Notebook: a two-helix minibinder against a Mor transcription activator family protein from Serratia

The target was a Mor transcription activator family protein from Serratia; the sequence used may be one domain of it. The site posed a mixed chemical problem. Greasy target residues (L9, P11, P12, I13, L71) lay among acids (D8, D16, D74) and arginines (R80, R86), with stretches of open backbone between them. A binder therefore had to cover the nonpolar surface while answering the charges around it.

Target sequence: MDLEQMSDLLPPIVLDLIKLIGYQDTAKLISKIGGITFPVSQGMRNKDNFRRDYIVQAVGKDSAEKIERQLGGDVIYIPRCASALREWRNLELVREYRALLATGVSGRRALLKLCPQYGISDRRAQIILARYTDAGKQMGLL

Starting binder, 67 residues: MSILDLDPEERRVYRRLMRRADREIRRAERRKARGEISEEEETQEELVILFRFNFEFKRWLRRYRAQ

In the starting model, a short N-terminal loop on the binder met the target's I13, D16 and L71. Helix 1 ran past D74, Y77 and R80, and helix 2 crossed D8, L9, P11, S83 and R86. All structures here were computed, and so was every verdict on whether a change helped, hurt or preserved binding; nothing was measured. Each variant was built on the incumbent, the best design so far, which at the outset was the starting binder.

The opening variant was D22R/T43I. On helix 1, D22 hydrogen-bonded to the target's Y77 and to the backbone of R80, packing against both residues; on helix 2, T43 touched S83. Relative to the incumbent, D22R/T43I was predicted to disfavor complex formation strongly. Neither new side chain could be placed with confidence. Arginine would bring positive charge toward R80, a plausible cost, but the share due to T43I is unknown.

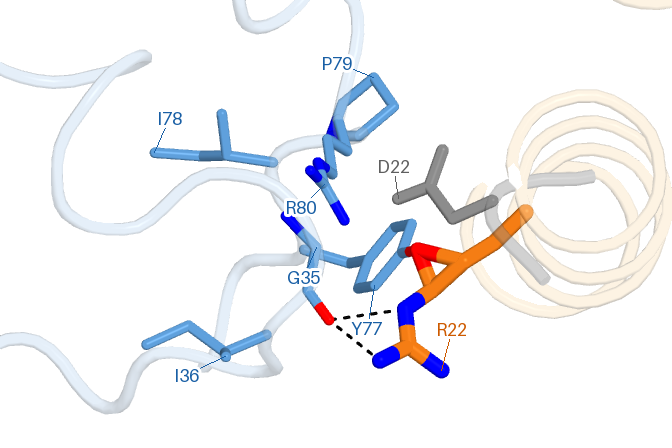
Close-up of D22R, with the old side chain in gray, the new one in orange and target residues, including Y77, P79 and R80, in blue. Each close-up shows one of several predicted models, with close polar atoms joined by dashes; the text goes by what most predictions agree on, which may be fewer bonds.

I25F came next, again on the starting binder. I25, in helix 1, packed on the target's R80. With I25F in place, binding was expected to decrease relative to the incumbent. F25 still packed on R80 and added C81, so contact was not lost; the ring may simply have been too bulky here.

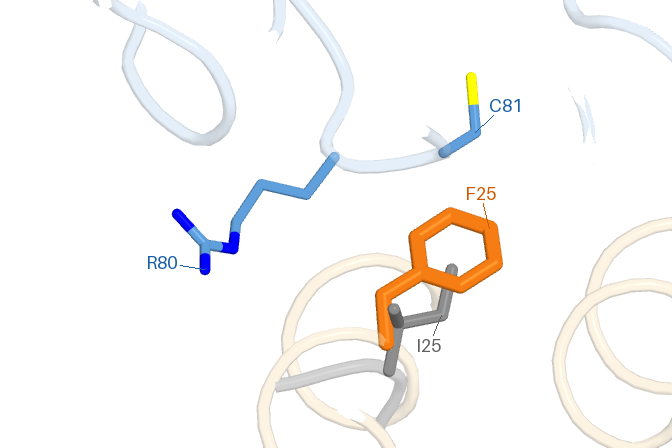
Close-up of I25F beside target residues R80 and C81.

L47P changed the middle of helix 2, where L47 packed on the target's L9 and A84. Modelled in complex with the target, the L47P variant was seemingly a weaker binder than the incumbent. The position of P47 was uncertain. Proline fits poorly inside a helix, so damage to helix 2 is the likely reason.

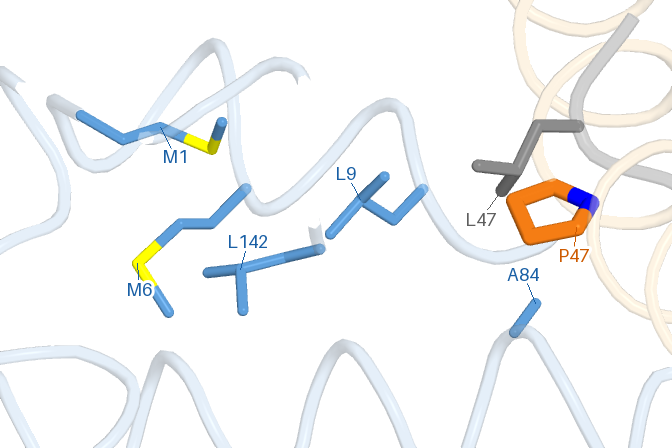
Close-up of L47P near target residues L9, A84 and L142.

R15M/L50F paired the two helices. R15 hydrogen-bonded to the backbone of the target's V75 and packed on V75 and Y77, while L50 packed on P11. There was reason to expect weaker binding from R15M/L50F than from the incumbent. The binder settled in a different pose, with M15 on Y118 and F50 on L10, A84, L85 and W88. The contacts do not show which mutation was responsible.

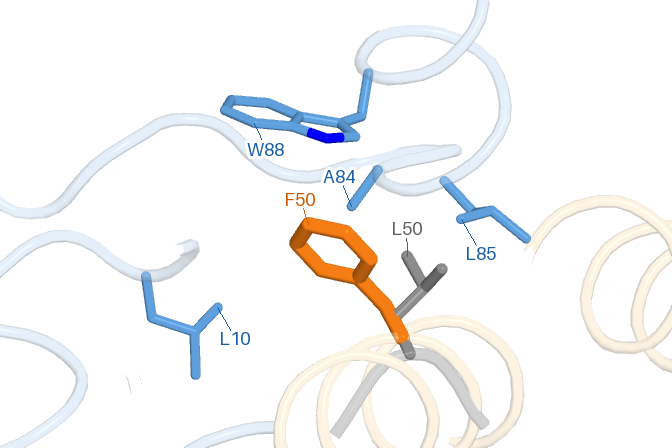
Close-up of L50F near target residues L10, A84, L85 and W88, with the old binder laid onto the new pose.

Y14L/N54M replaced two polar-capable residues with nonpolar ones. Y14 packed on the target's P12 and I13, and N54, on helix 2, hydrogen-bonded to the backbone of D8. Relative to the incumbent, Y14L/N54M greatly weakened the predicted association. Neither replacement had a dependable position. Methionine cannot supply the hydrogen bond N54 made, which may have contributed alongside the loss of the tyrosine ring.

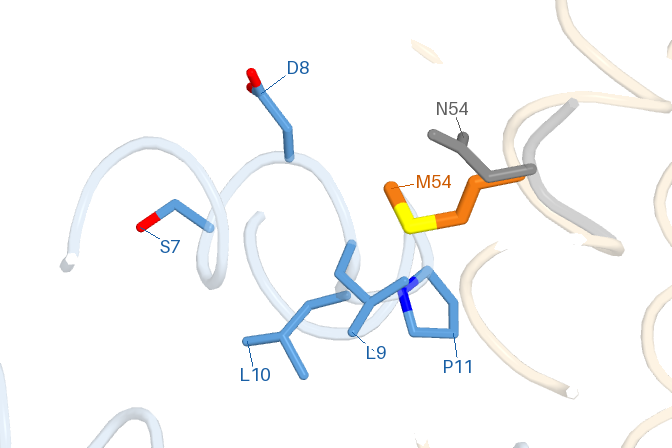
Close-up of N54M near target residues D8, L9 and P11, with the variant laid onto the earlier design's pose.

Y14F/R19K was gentler on paper. Y14 had the same contacts with P12 and I13; R19 hydrogen-bonded to the target's T37 and packed on Y77. Predicted effect of Y14F/R19K against the incumbent: strongly unfavorable for binding. The model gave no reliable placement for F14 or K19. The ring and the positive charge were both retained, so simple chemistry does not explain so large a drop.

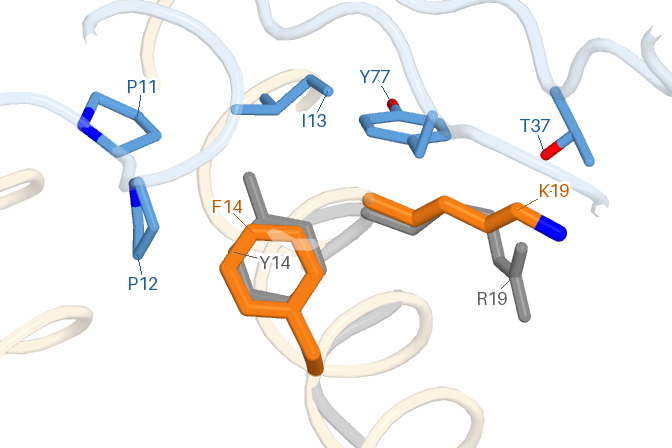
Close-up of Y14F and R19K near target residues P12, I13, T37 and Y77, with the variant laid onto the earlier design's pose.

M1H/I3L altered the N-terminal loop. M1 only grazed the target's P12, whereas I3 packed on I13 and its backbone hydrogen-bonded to D16. Relative to the incumbent, M1H/I3L seemed to disfavor complex formation. Both new residues were placed uncertainly. Leucine matches isoleucine in size, so bulk is not the answer; the more polar histidine may suit P12 less well.

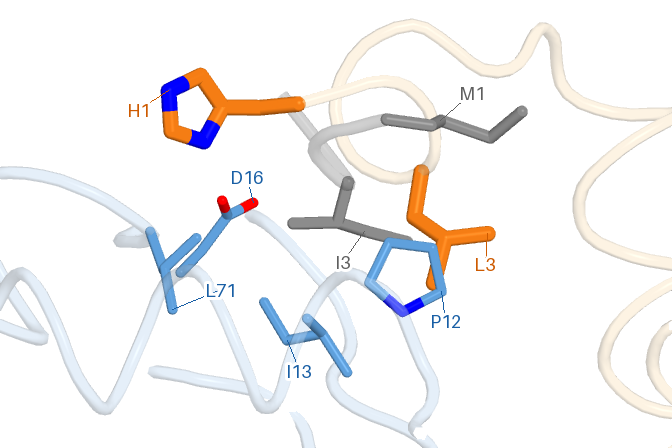
Close-up of M1H and I3L near target residues P12, I13 and D16.

D22E/T43I returned to the D22 and T43 positions, whose contacts with Y77, R80 and S83 were unchanged in the incumbent. With D22E/T43I, binding was expected to fall far below the incumbent's. Again neither side chain was confidently placed. Glutamate keeps the negative charge, so charge cannot account for this result, and T43I remains a possible contributor.

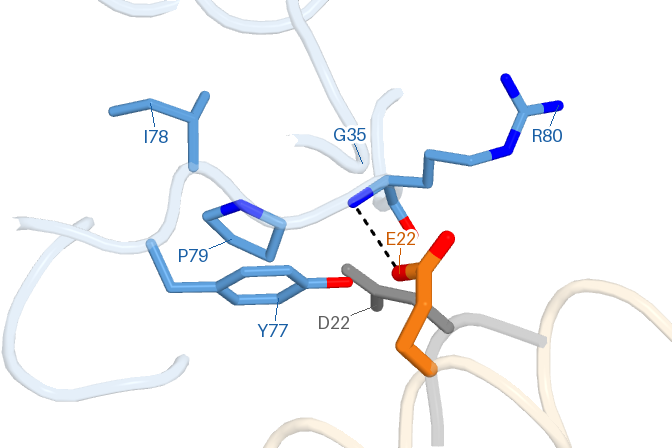
Close-up of D22E near target residues Y77, P79 and R80.

S2G/Q44I combined a loop residue with one on helix 2. S2 hydrogen-bonded to the target's D16; Q44 had no steady contact with the target. Modelled in complex with the target, the S2G/Q44I variant was seemingly no different from the incumbent as a binder, and the incumbent was kept. G2 scarcely met D16, I44 met nothing steadily, and R15 lost its bond to the V75 backbone. The S2 hydrogen bond may therefore add little.

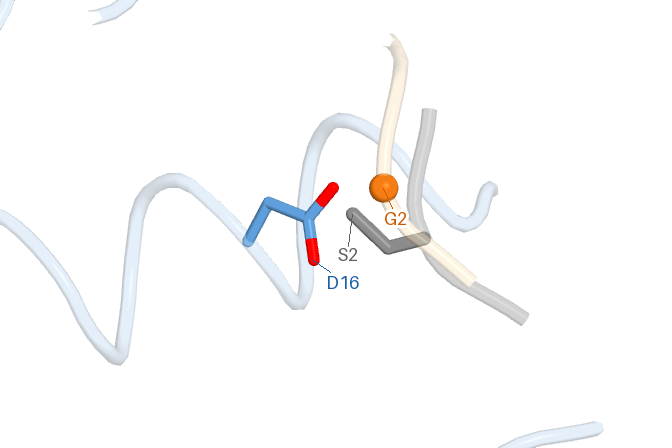
Close-up of S2G beside target residue D16.

E46K reversed a charge on helix 2. E46 packed on the target's C81 and S83 and hydrogen-bonded to the backbone of S83 and A84. There was reason to expect much weaker binding from E46K than from the incumbent. K46 had no trustworthy position. A positive side chain in a region that includes R80 and R86 is a likely liability.

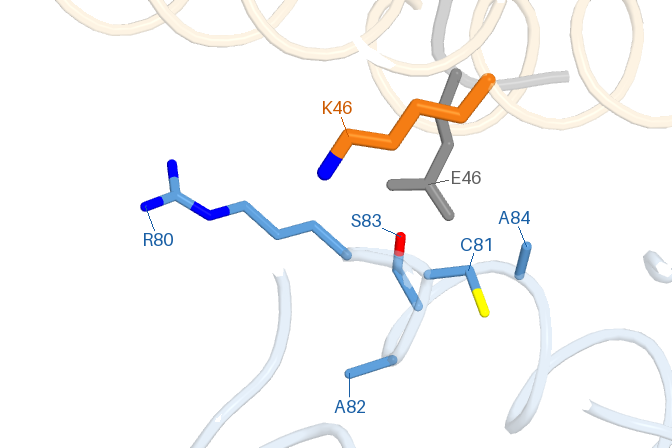
Close-up of E46K near target residues C81, S83 and A84.

I3V/I25V trimmed two aliphatic residues. I3 packed on the target's I13, with its backbone bonded to D16; I25 packed on R80. Relative to the incumbent, I3V/I25V strengthened the predicted association, and it became the new incumbent. V3 kept the backbone bond and touched P12 as well as I13, while V25 stayed on R80. M1 now packed on P12, Y14 bonded to the I13 backbone and E46 to that of A82, though R15 lost V75. Smaller side chains may have let their neighbors settle better; the gain belongs to the pair.

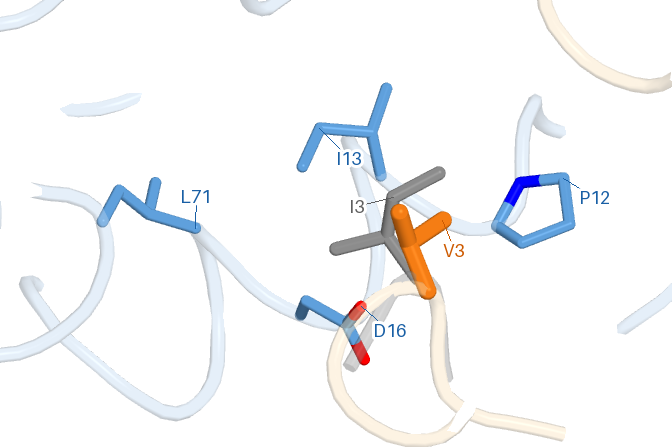
Close-up of I3V near target residues P12, I13 and D16.

Y14F/E29R was built on that design. Y14 packed on the target's P12 and I13 and bonded to the I13 backbone; E29 packed on R80 and formed a salt bridge with it. Predicted effect of Y14F/E29R against the incumbent: neutral for binding, so the incumbent stayed. The pose was different, with F14 on L9 and E92 and R29 close to the like-charged R86. The new pose may have offset the lost contacts.

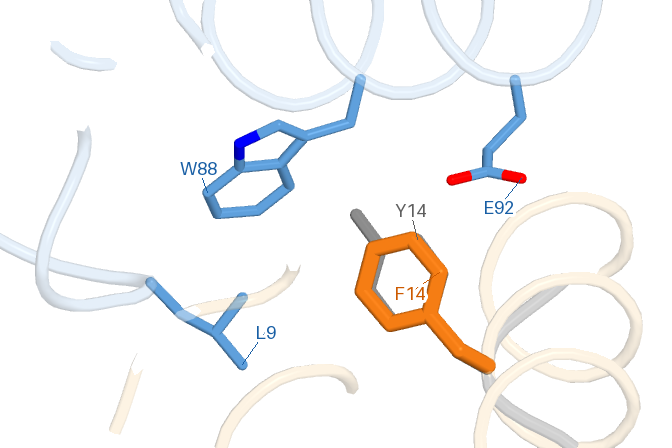
Close-up of Y14F near target residues L9, W88 and E92, with the old binder laid onto the new pose.

F51M was a single mutation on helix 2, where F51 packed on the target's D8 and L142. Relative to the incumbent, F51M seemed to favor complex formation, and it was carried forward. M51 packed on L9 and L141 instead. Methionine's flexible, nonpolar chain may suit these leucines better than a rigid ring.

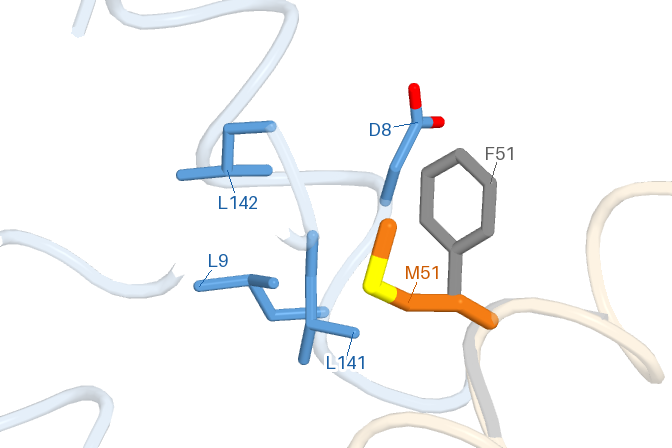
Close-up of F51M near target residues D8, L9, L141 and L142.

Y14I/E29D again touched helix 1. Y14 held P12, I13 and the I13 backbone, and E29 held R80 through a salt bridge. With Y14I/E29D, binding was expected to decrease greatly relative to the incumbent. The pose shifted: I14 packed on L9 and W88, D29 had no steady contact, and L4, M18 and D22 lost packing on L71, P11 and R80 respectively. Aspartate's shorter side chain may not reach R80, but the two mutations cannot be separated.

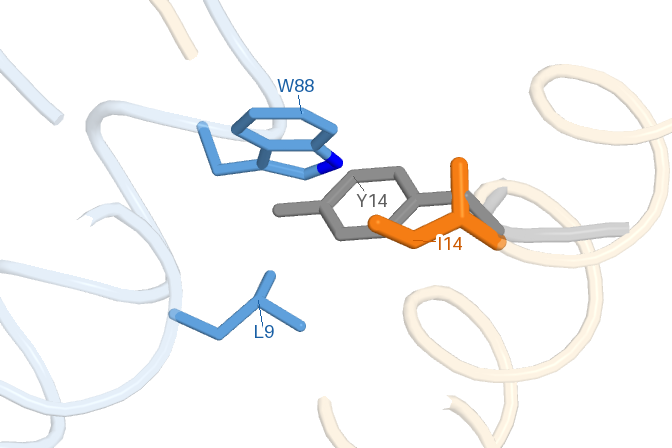
Close-up of Y14I near target residues L9 and W88, with the old binder laid onto the new pose.

R26M/F53H changed one residue on each helix. R26 packed on the target's R80 despite the like charge, and F53 packed on P11. Modelled in complex with the target, the R26M/F53H variant was seemingly level with the incumbent as a binder, and was not adopted. M26 still packed on R80; H53 had no steady contact. D22 gained a salt bridge with R80 while E29 lost its own. Relief of like charge at R26 may have balanced the losses.

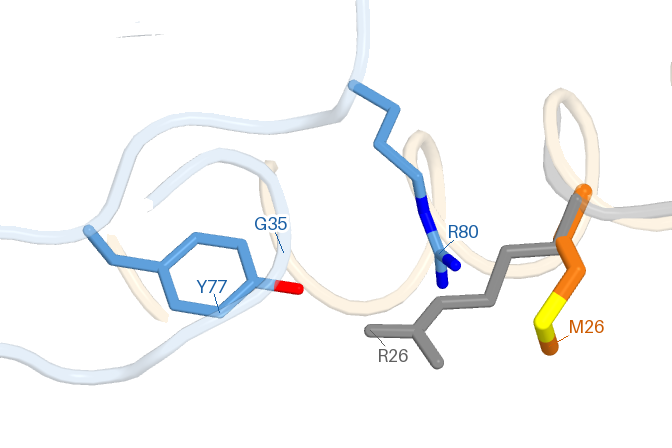
Close-up of R26M near target residues G35, Y77 and R80.

L4T/K58E struck both ends of the binder. L4 packed on the target's L71, and K58 formed a salt bridge with D8. There was reason to expect much weaker binding from L4T/K58E than from the incumbent. T4 made only slight contact with L71, and E58 made none that lasted. A smaller, more polar residue at 4 and a lost charge pair at 58 both plausibly hurt.

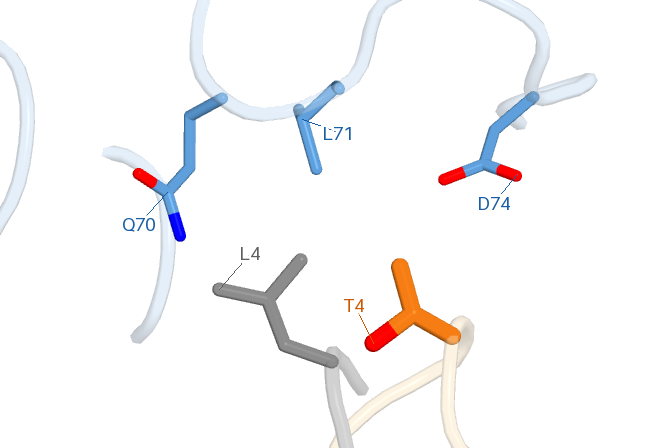
Close-up of L4T near target residues Q70, L71 and D74.

D22Q/L50F revisited two familiar positions. D22 bonded to Y77 and the R80 backbone and packed on both residues; L50 packed on P11 and C81. Relative to the incumbent, D22Q/L50F strengthened the predicted association, and it became the new incumbent. Q22 kept the bond to the R80 backbone and packed on P79 and R80, while F50 covered P11, C81 and A84. M51 regained D8, though M18 and E46 lost some contacts. The broader ring at 50 may have helped, but the credit is shared.

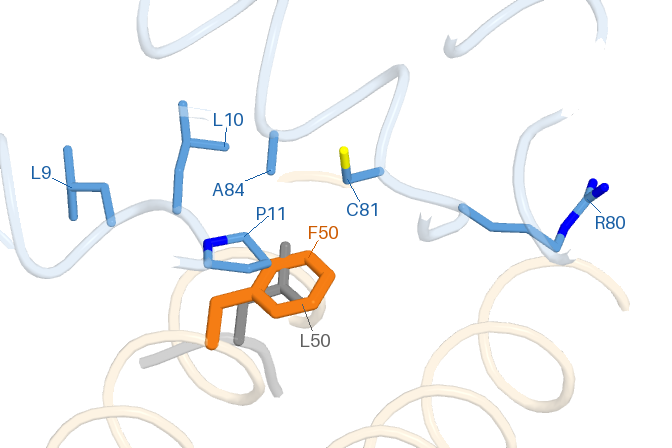
Close-up of L50F near target residues P11, C81 and A84.

L4F/E46G tested the loop and helix 2 together. L4 packed on the target's L71; E46 packed on S83 and bonded to the A84 backbone. Predicted effect of L4F/E46G against the incumbent: strongly unfavorable for binding. F4 spread over D16, L20, Q70 and L71, and R26 gained a bond to the G35 backbone, but G46 touched nothing steadily and E42 lost S83. Glycine has no side chain to replace E46's contacts, a likely part of the loss.

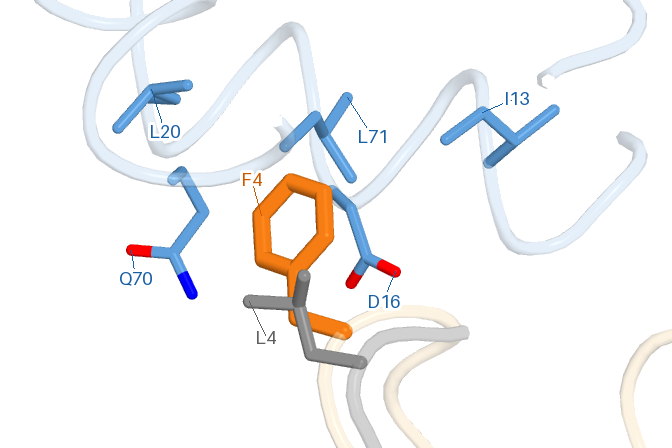
Close-up of L4F near target residues D16, L20, Q70 and L71.

Q22M tested position 22 alone. Q22 packed on the target's P79 and R80 and bonded to the R80 backbone. Relative to the incumbent, Q22M seemed to leave complex formation unaffected, so Q22 was retained. M22 kept the packing but not the hydrogen bond; E29 gained packing on R80 and M51 lost D8. Nonpolar contact may have compensated for the missing bond.

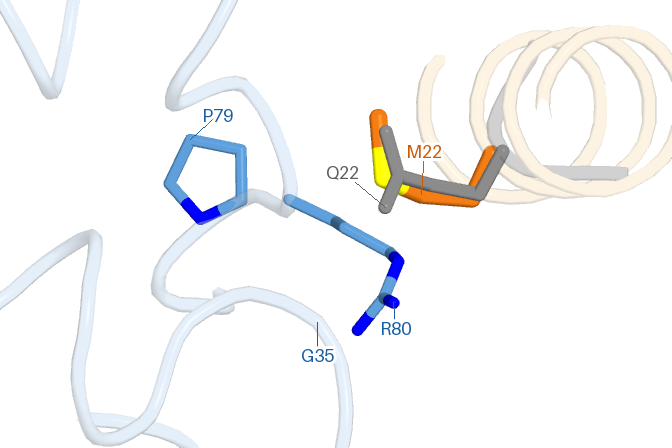
Close-up of Q22M near target residues G35, P79 and R80.

The best design overall was therefore the one carrying I3V, D22Q, I25V, L50F and F51M, predicted to bind far more strongly than the starting binder.

Final binder: MSVLDLDPEERRVYRRLMRRAQREVRRAERRKARGEISEEEETQEELVIFMRFNFEFKRWLRRYRAQ

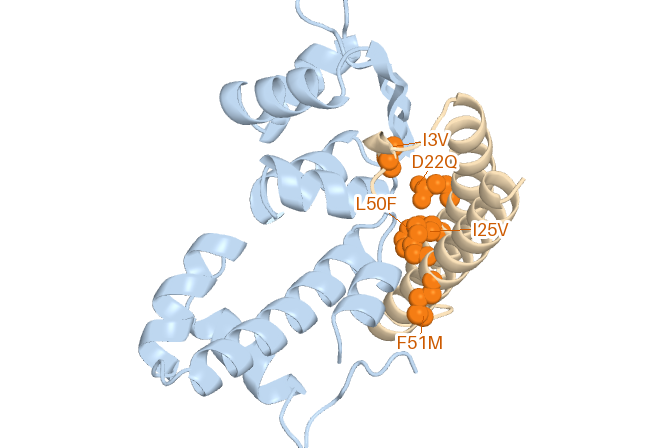
The whole final complex, with the target in pale blue, the binder in pale orange and the side chains that differ from the start as orange spheres.

Taken together, the predictions favor a binder that meets this target with compact nonpolar residues and well-placed charges. In the loop, valine at 3 suits P12 and I13, and leucine at 4 suits L71; threonine at 4 looks risky, though it was tested only alongside K58E. On helix 1, tyrosine at 14 is the safest choice beside P12 and I13: leucine and isoleucine fell well short in pairs, and phenylalanine gave mixed results. Position 22 accepts glutamine or methionine near P79 and R80, while valine at 25 looks preferable to phenylalanine. E29 is worth keeping opposite R80, with some doubt because its replacements were never tested alone.

On helix 2, glutamate at 46 should be kept for S83 and the A84 backbone, since lysine alone and glycine in a pair both fared badly. Phenylalanine at 50 can cover P11, C81 and A84, although it helped in one pairing and not in another; methionine at 51 suits L9 and D8. N54 and K58 sensibly answer the D8 backbone and its charge, and proline should stay out of position 47. What to avoid is a broken helix 2, positive charge at 46, and the loss of several anchoring contacts at once.